# Nanobody substitutions against a Paramuricea clavata helix-turn-helix protein

The target was a helicase helix-turn-helix domain-containing protein from Paramuricea clavata, possibly a single domain of it.

Target sequence: MTSVKPNDVHVKGKNIQALKAPYSPNRPSPKKIEAMKIFIKQQLCSFETIARMLNVAIATAEVYTIDGYCSGAPVSYKDLALKLNLGAEDMDVIASQLQKDNDGLRIVQDALKNTYSYNQIRLVLAAMIRGEM

Starting nanobody (VHH): QVQLQESGGGLVQAGGSLRLSCAASGTISNVFVMGWYRQAPGKQREWVAGIFDDGDTYYADFVKGRFTISRDNAKNTVFLQMNSLKPEDTAVYYCNRWSFRGPVGPGPWGKGTQVTVSS

Computed backbone of the complex, before any changes:
Amino acid sequence: MTSVKPNDVHVKGKNIQALKAPYSPNRPSPKKIEAMKIFIKQQLCSFETIARMLNVAIATAEVYTIDGYCSGAPVSYKDLALKLNLGAEDMDVIASQLQKDNDGLRIVQDALKNTYSYNQIRLVLAAMIRGEM
Amino acid sequence: QVQLQESGGGLVQAGGSLRLSCAASGTISNVFVMGWYRQAPGKQREWVAGIFDDGDTYYADFVKGRFTISRDNAKNTVFLQMNSLKPEDTAVYYCNRWSFRGPVGPGPWGKGTQVTVSS
């Protein structure tokens, strides 16, 4: 099994490192933790429902659940993809671009003509890093 | 940083019970969830149950009230009480953790503990 330990921020393949796993010296906010708990317990729950329950913007609920997946939450990326309206063909397109030499996620987004949001791209990247895609 | 060791597996007849243990040692300050997965031969590893650091719990749908996860904070140990066991529960059971500090994904997998349910 080959183990690759890429250097921080200054190395080729920066798109693989551009995924901001929610790594922090501080514990995540209570709302972020609760968003992930809701999603784990209610897999059919929409981001809109999570946002309403926690009194946050829908985009914030989306970010919270994607960050949770990046952190190792025991959820299927396919369930998250469905909620992001990301089909299998979309995921293949994103994965193909991510395997190219990109200088950050903005470059990936631009190369795909802004068809996909950062969160859609982040989900595919995280699934690739986790070895689940 | 954290080391997990599974124990408590064995051979049991259908309808029987087993209690699995997951002992944690080392630095657990970043551990947010501890939980159980299982893997039957030829199948993918699947989530079974988890317990958050605040005591909140989560169960896979197939558990259907048969399993109970609990934690003994004094011993840094998580338990999975498995009742009404069925042959389809036969699998290697693994403990793992989820934390907000560290690499993407859950931590490294241990050897697990074999649970075999005979009919």
């Amino acid at each position: 099994m080959t183990s690759v330990k890429p250097n921080d921020v200054h190395v080729k393949g920066k798109n693989i490192q551009a995924l901001k796993a929610p790594y922090s010296p501080n514990r995540p906010s209570p709302k972020k933790i609760e968003a992930m708990k809701i999603f784990i317990k209610q897999q059919l729950c929409s981001f809109e429902t999570i946002a309403r329950m926690l009194n946050v913007a829908i985009a914030t609920a989306e970010v919270y659940t994607i960050d949770g997946y990046c952190s190792g939450a025991p959820v299927s990326y396919k369930d998250l993809a469905l909620k992001l309206n990301l089909g299998a063909e979309d995921m293949d397109v994103i994965a193909s671009q991510l395997q190219k030499d990109n200088d950050g996620l903005r470059i990936v987004q631009d190369a795909l003509k802004n068809t996909y949001s950062y969160n859609q791209i982040r989900l595919v990247l995280a699934a690739m890093i986790r070895g689940e895609m | 940083q954290v080391q997990l060791q599974e124990s408590g597996g064995g051979l049991v007849q259908a309808g029987g019970s087993l209690r699995l243990s997951c002992a944690a040692s080392g630095t657990i300050s970043n551990v947010f969830v501890m939980g159980w997965y299982r893997q039957a031969p030829g199948k993918q590893r699947e989530w079974v149950a988890g317990i958050f650091d605040d005591g909140d719990t989560y169960y896979a749908d197939f558990v259907k009230g048969r399993f109970t996860i609990s934690r003994d904070n004094a011993k840094n140990t998580v338990f999975l009480q498995m009742n009404s066991l069925k042959p389809e529960d036969t699998a290697v059971y693994y403990c793992n953790r989820w934390s907000f500090r560290g690499p993407v994904g859950p931590g490294p997998w241990g050897k697990g503990t074999q649970v075999t349910v005979s009919s």

Residues are numbered sequentially along each chain, without an antibody numbering scheme. All structures and outcomes here were computed, and none was measured.

The starting binder lay against a target helix carrying Ile33, Met36, Lys37, Ile40 and Lys41, and against the stretch from Gly68 to Pro74, where another helix runs into a loop. The binder's CDR2 met the first helix with aromatic and acidic side chains, while its CDR3 also reached target Pro25, Pro28, Ile129 and Arg130. This design served as the first lead.

## Round 1: F52E

Binder Phe52, in CDR2, packed against target Lys37 and Ile40. Glutamate in its place was expected to hurt severely, and the starting design stayed. No reliable binding arrangement emerged. Although a lysine was nearby, a charged side chain probably could not replace the ring's fit against these nonpolar carbons.

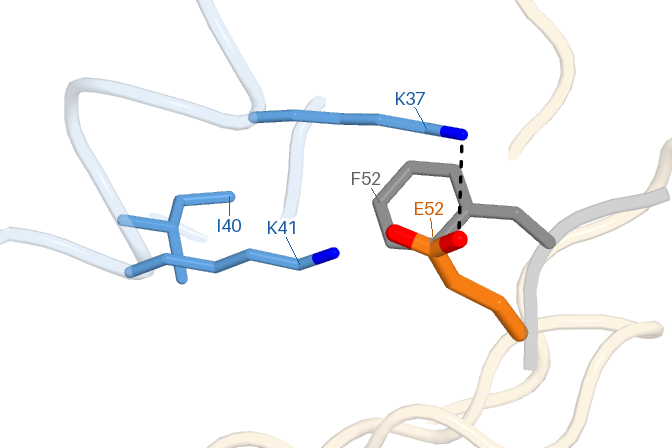
F52E near target Lys37, Ile40 and Lys41, with the old side chain in gray, the new one in orange and target residues in blue. Dashes in these pictures mark polar contacts in a single prediction; a bond that most other predictions lack is treated as absent in the text.

## Round 2: G105Q

Binder Gly105, in CDR3, only grazed target Cys70, Ser71, Gly72 and Arg130. The glutamine variant performed about equally in silico and was not adopted. The binder shifted, with Gln105 meeting target Pro6 and binder Phe100 reaching target Met36, but these contacts brought no apparent net benefit.

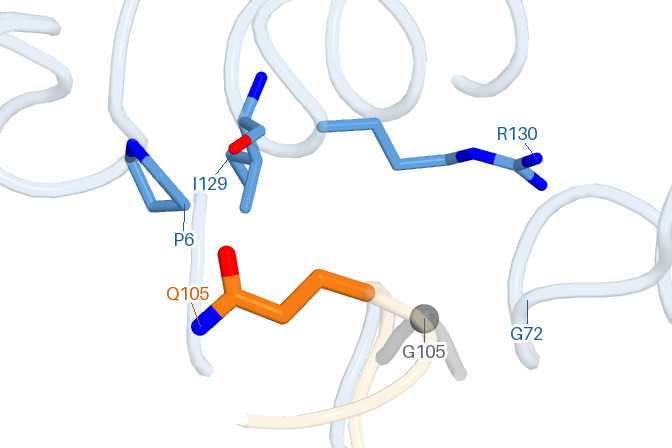
G105Q with target Pro6, Gly72, Ile129 and Arg130.

## Round 3: V33N

Binder Val33, in CDR1, had no consistent contact with the target. With asparagine there, the design was expected to be a stronger binder and became the current lead. Asn33 made no lasting contact either. However, binder Phe100 gained target Ile33 and Met36, and binder Arg101 gained target Asn26, while binder Phe32 let go of target Arg27 and Ile33. The benefit may have come indirectly, through how the loops settled.

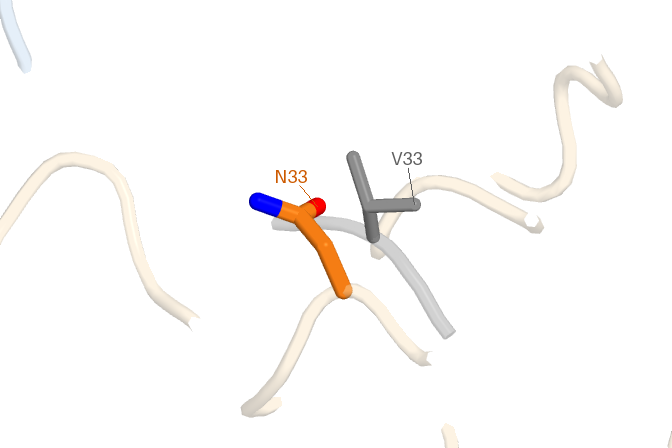
V33N, with no target residue close enough to be drawn.

## Round 4: D54W

Binder Asp54, in CDR2, formed a salt bridge with target Lys37. Tryptophan underperformed in silico and was dropped. It packed against target Arg27 and Ile33 in an altered pose, which also broke the salt bridges from binder Asp53 to target Arg27 and from binder Asp56 to target Lys41. The new packing probably did not repay the lost charge pairing along this basic surface.

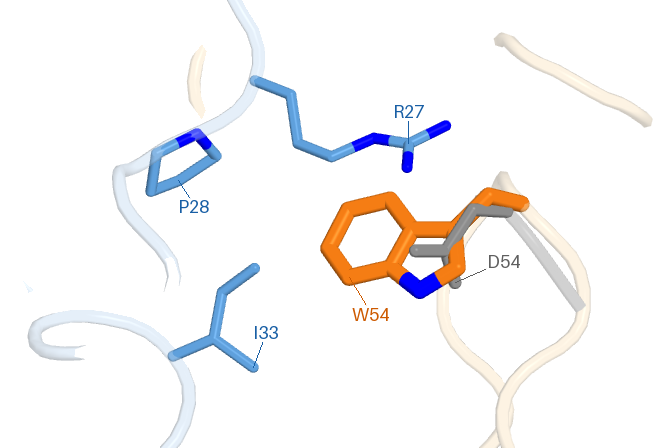
D54W with target Arg27, Pro28 and Ile33, the old binder laid onto the new pose.

## Round 5: W98H

Binder Trp98, in CDR3, spanned target Ile40, Ser71, Gly72, Ala73 and Pro74. The histidine variant was expected to be a weaker binder, so tryptophan stayed. His98 still met Ser71 and Gly72, hydrogen bonding to the Gly72 backbone, but lost the rest. Its smaller, more polar ring was probably unable to bridge the target's helix and loop.

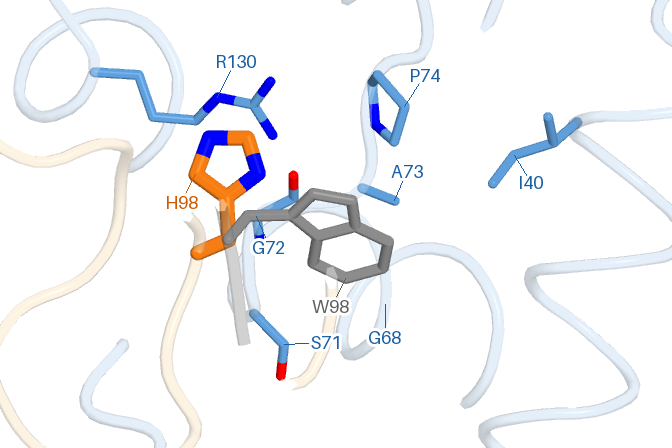
W98H with target Ile40 and the stretch from Ser71 to Pro74.

## Round 6: F52S

This round put serine in place of binder Phe52, which still rested on target Lys37 and Ile40. The variant underperformed by a wide margin in silico and was discarded. It could not be placed on the target with confidence, plausibly because a short polar side chain left the ring's space unfilled.

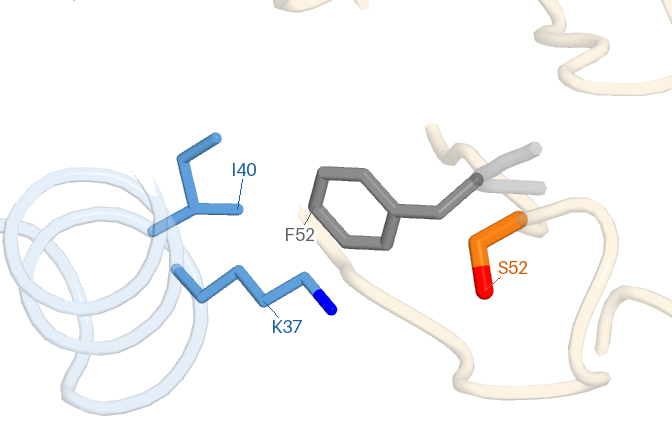
F52S beside target Lys37 and Ile40.

## Round 7: R101Y

Binder Arg101, in CDR3, lay along target Pro25, Asn26 and Arg27. Tyrosine was expected to hurt and was not kept. The ring packed against target Arg27 and Pro28, and the binder moved. Its framework gained contacts with target Gly72 and Val75, but binder Trp98 lost target Ile40 and binder Asp53 lost its salt bridge to target Arg27. Those losses may have outweighed the gains.

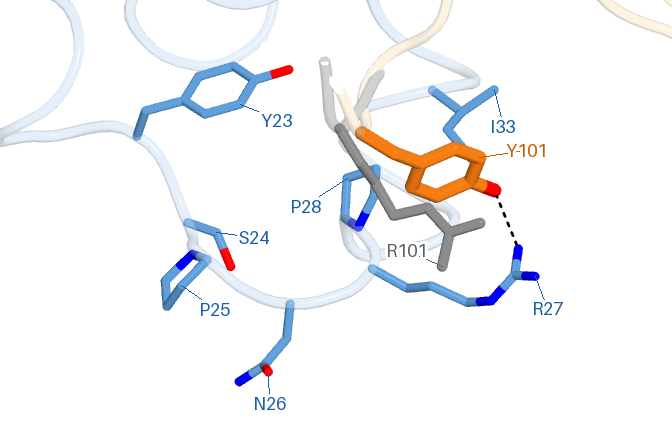
R101Y along the target segment from Tyr23 to Pro28.

## Round 8: G105V

In the current lead, binder Gly105 made a backbone-to-backbone hydrogen bond with target Cys70. Valine outperformed it in silico and was carried forward alongside V33N. Val105 kept that bond and added packing against target Leu19 and Ile129, a nonpolar patch that probably suited a compact branched side chain better than the long glutamine tried earlier.

The pose also changed. Binder Tyr37 hydrogen bonded to the backbone of target Gly72, and binder Gln44 met target Glu132 and Met133. The salt bridges from binder Asp53 to target Arg27 and from binder Asp56 to target Lys37 disappeared.

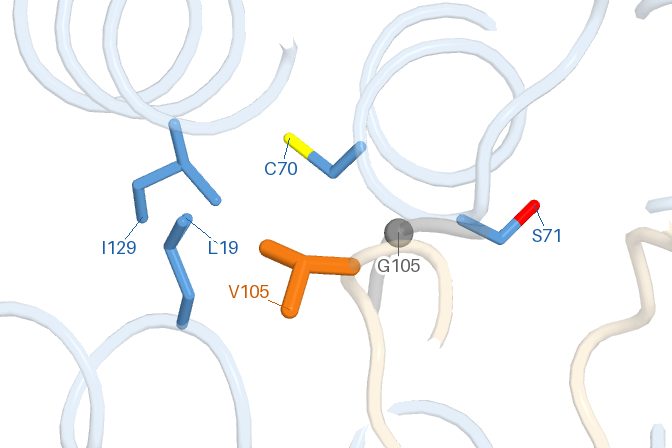
G105V with target Leu19, Cys70, Ser71 and Ile129, the old binder laid onto the new pose.

## Round 9: Y58I

Binder Tyr58, in CDR2, packed against target Ile40 and Pro74 and hydrogen bonded to the Pro74 backbone. Isoleucine was expected to make a weaker binder and was set aside. It touched both residues and target Lys41, but the hydrogen bond vanished, and binder Phe52 lost target Ile40. Nonpolar packing alone seemed insufficient here.

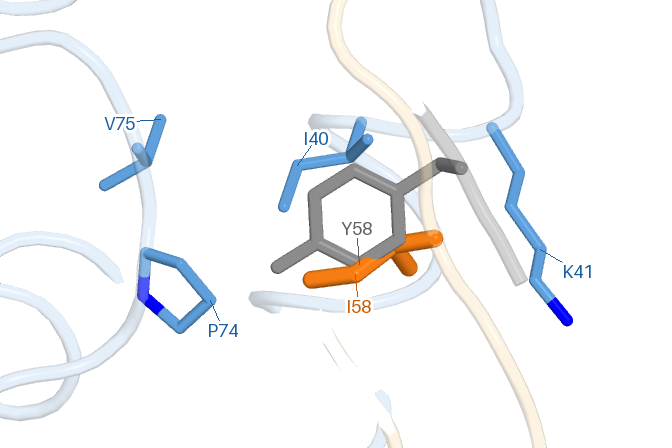
Y58I with target Ile40, Lys41, Pro74 and Val75.

## Round 10: F100E

Binder Phe100, in CDR3, packed against target Lys32, Ile33, Asp67 and Gly68. Glutamate was expected to help, and the current lead became V33N+G105V+F100E. Glu100 lay against target Pro30, Lys31 and Ile33 and hydrogen bonded to the backbone of Lys31, Lys32 and Ile33, while binder Trp98 gained target Ile33. A target helix begins here, so the carboxylate probably capped its exposed backbone NH groups, which a phenyl ring cannot do.

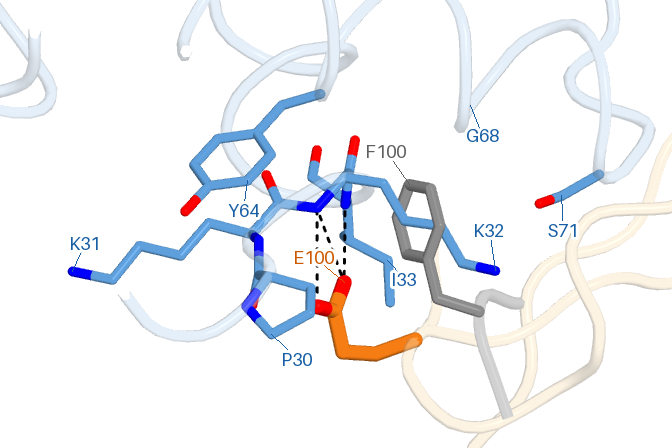
F100E with target Pro30, Lys31, Lys32 and Ile33.

## Round 11: P106I

Binder Pro106, in CDR3, rested on target Ile129 and Arg130. The isoleucine variant underperformed in silico, and proline remained. In a shifted pose, Ile106 met target Gly72 and Arg130 and made a backbone hydrogen bond to target Lys20, but binder Glu100 lost its bonds to the start of the helix. Proline's rigidity may have held CDR3 in the shape those bonds required.

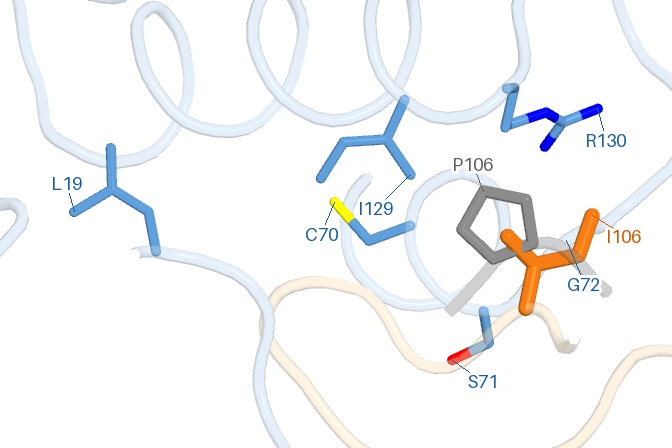
P106I with target Leu19, Gly72, Ile129 and Arg130.

## Round 12: P103L

Binder Pro103, also in CDR3, hydrogen bonded through its backbone to target Ser71. Leucine was expected to hurt, leaving the current lead unchanged. Leu103 only brushed target Lys20, Asp67 and Cys70. The binder moved and its Glu100 again lost the capping bonds, suggesting that this proline also shaped the loop.

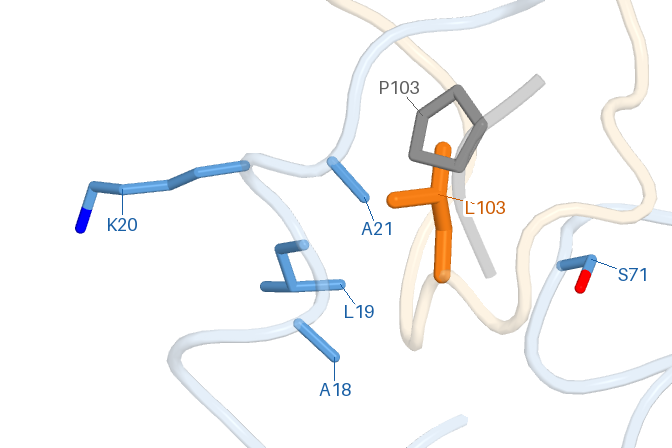
P103L with target Ala18 to Ala21 and Ser71.

## Round 13: Y58W

Here tryptophan replaced binder Tyr58, which contacted target Ile40 and Pro74. The two designs were about level in silico, and tyrosine was retained. Trp58 reproduced both the packing and the hydrogen bond to the Pro74 backbone. Together with the isoleucine result, this suggested a preference for an aromatic ring bearing a hydrogen bond donor.

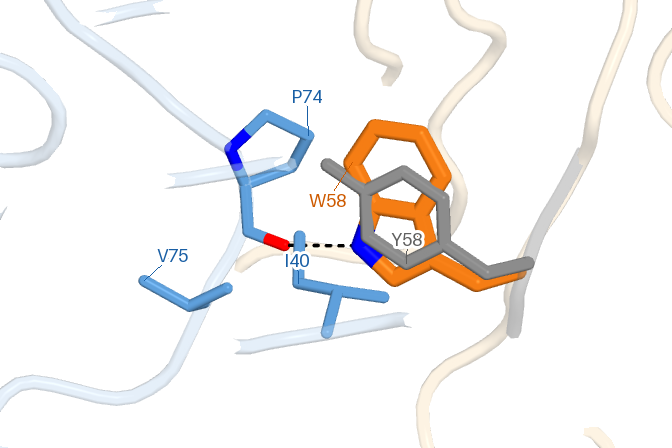
Y58W with target Ile40, Pro74 and Val75.

## Round 14: V105T

Binder Val105 by now packed against target Ile16 and Leu19. Threonine was expected to make little difference, so valine stayed. Thr105 kept the Leu19 contact without reaching Ile16. Since both side chains are small and branched, shape may have mattered more than being wholly nonpolar.

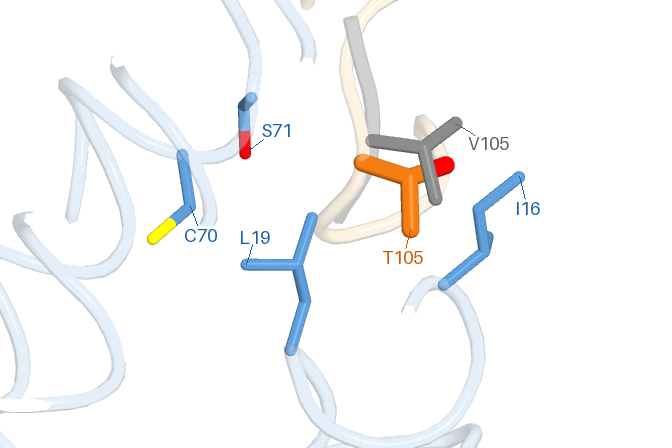
V105T with target Ile16, Leu19, Cys70 and Ser71.

## Round 15: F52Y

Binder Phe52 sat against target Ile33, Lys37 and Ile40 in the current lead. The tyrosine variant was expected to be a much weaker binder and was dropped. Tyr52 kept only Lys37, and as the pose changed, binder Tyr37 and Tyr58 both came away from target Pro74. The added hydroxyl probably could not be accommodated in this snug, nonpolar spot.

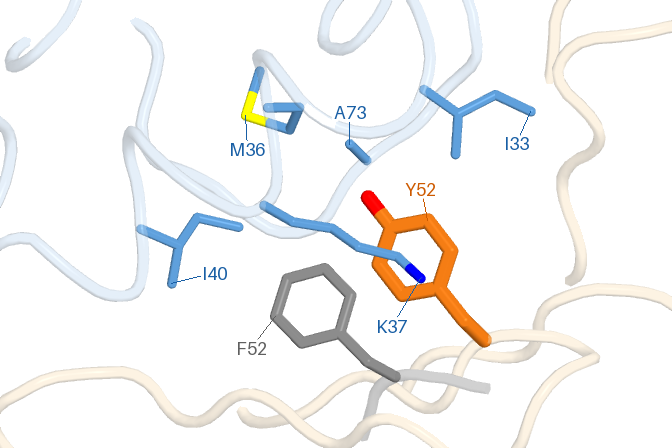
F52Y with target Ile33, Met36, Lys37, Ile40 and Ala73.

## Round 16: F52R

Arginine was next to replace binder Phe52 against target Ile33, Lys37 and Ile40. It underperformed badly in silico, and phenylalanine stayed. The prediction yielded no dependable complex. Positive charge near target Lys37 may have contributed, but the likelier common thread at this position was the loss of a close-fitting, entirely nonpolar ring.

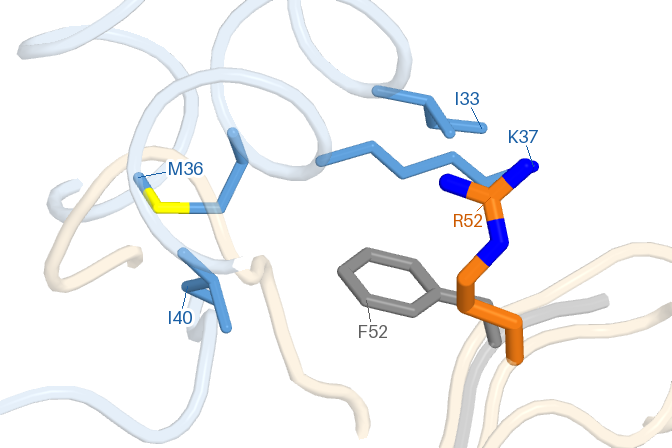
F52R with target Ile33, Met36, Lys37 and Ile40, the variant laid onto the earlier design's pose.

## Round 17: R97Y

Binder Arg97, at the base of CDR3, had only marginal contact with target Ser71. Tyrosine was expected to hurt greatly and was not adopted. Tyr97 merely skimmed target Gly72, yet the binder moved, and its Tyr37, Trp47 and Glu100 lost contacts with target Gly72, Ser76 and Lys31, respectively. The residue's own contacts did not explain so large an effect. Arginine may have supported the loop from within.

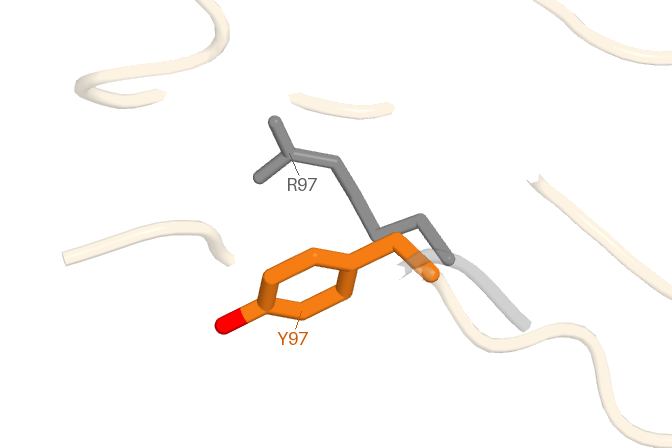
R97Y, with no target residue near enough to be drawn.

## The final design

The best design overall was V33N+G105V+F100E. It was expected to be a much stronger binder than the starting nanobody, and its interface was predicted with confidence.

Final sequence: QVQLQESGGGLVQAGGSLRLSCAASGTISNVFNMGWYRQAPGKQREWVAGIFDDGDTYYADFVKGRFTISRDNAKNTVFLQMNSLKPEDTAVYYCNRWSERGPVVPGPWGKGTQVTVSS

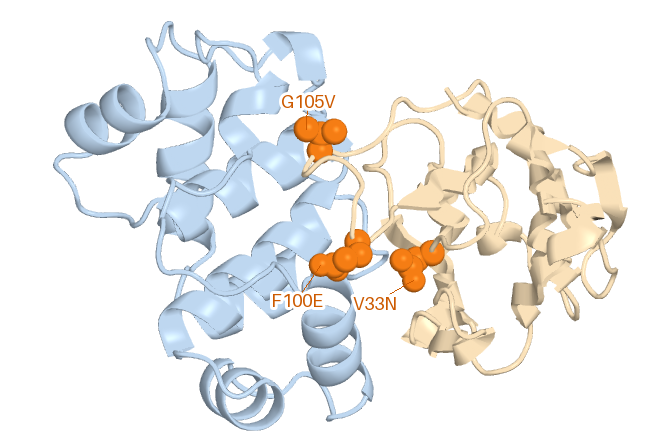
The whole final complex, with the target in pale blue, the binder in pale orange and the side chains that differ from the start as orange spheres.

## What this target wants from a binder

The predictions favored an aromatic core. Binder position 52 needed phenylalanine against target Ile33, Lys37 and Ile40, with even tyrosine faring far worse. Tryptophan at binder position 98 linked that helix to target Ser71 through Pro74. Position 58 accepted tyrosine or tryptophan, each packing on target Ile40 and Pro74 while bonding to the Pro74 backbone.

Around this core, the predictions favored acidic binder residues: Glu100 at the start of the target helix, and Asp54 paired with target Lys37. A small branched residue, valine or threonine, suited binder position 105 beside target Leu19. Binder Asn33 was preferred to valine, possibly for indirect reasons, though it touched target Ile33 in the final model. Other final contacts went untested, including binder Asp56 with target Lys41, Tyr37 and Trp47 with the target loop around Pro74, and Gln44 and Arg45 with the target's C-terminal end.

The predictions argued against polar or charged groups at binder position 52, a smaller ring at 98, a purely aliphatic residue at 58 and bulky aromatics at 54, 97 or 101. They also favored keeping binder Pro103 and Pro106, since replacing either shifted the pose and cost Glu100 its hydrogen bonds to the target backbone.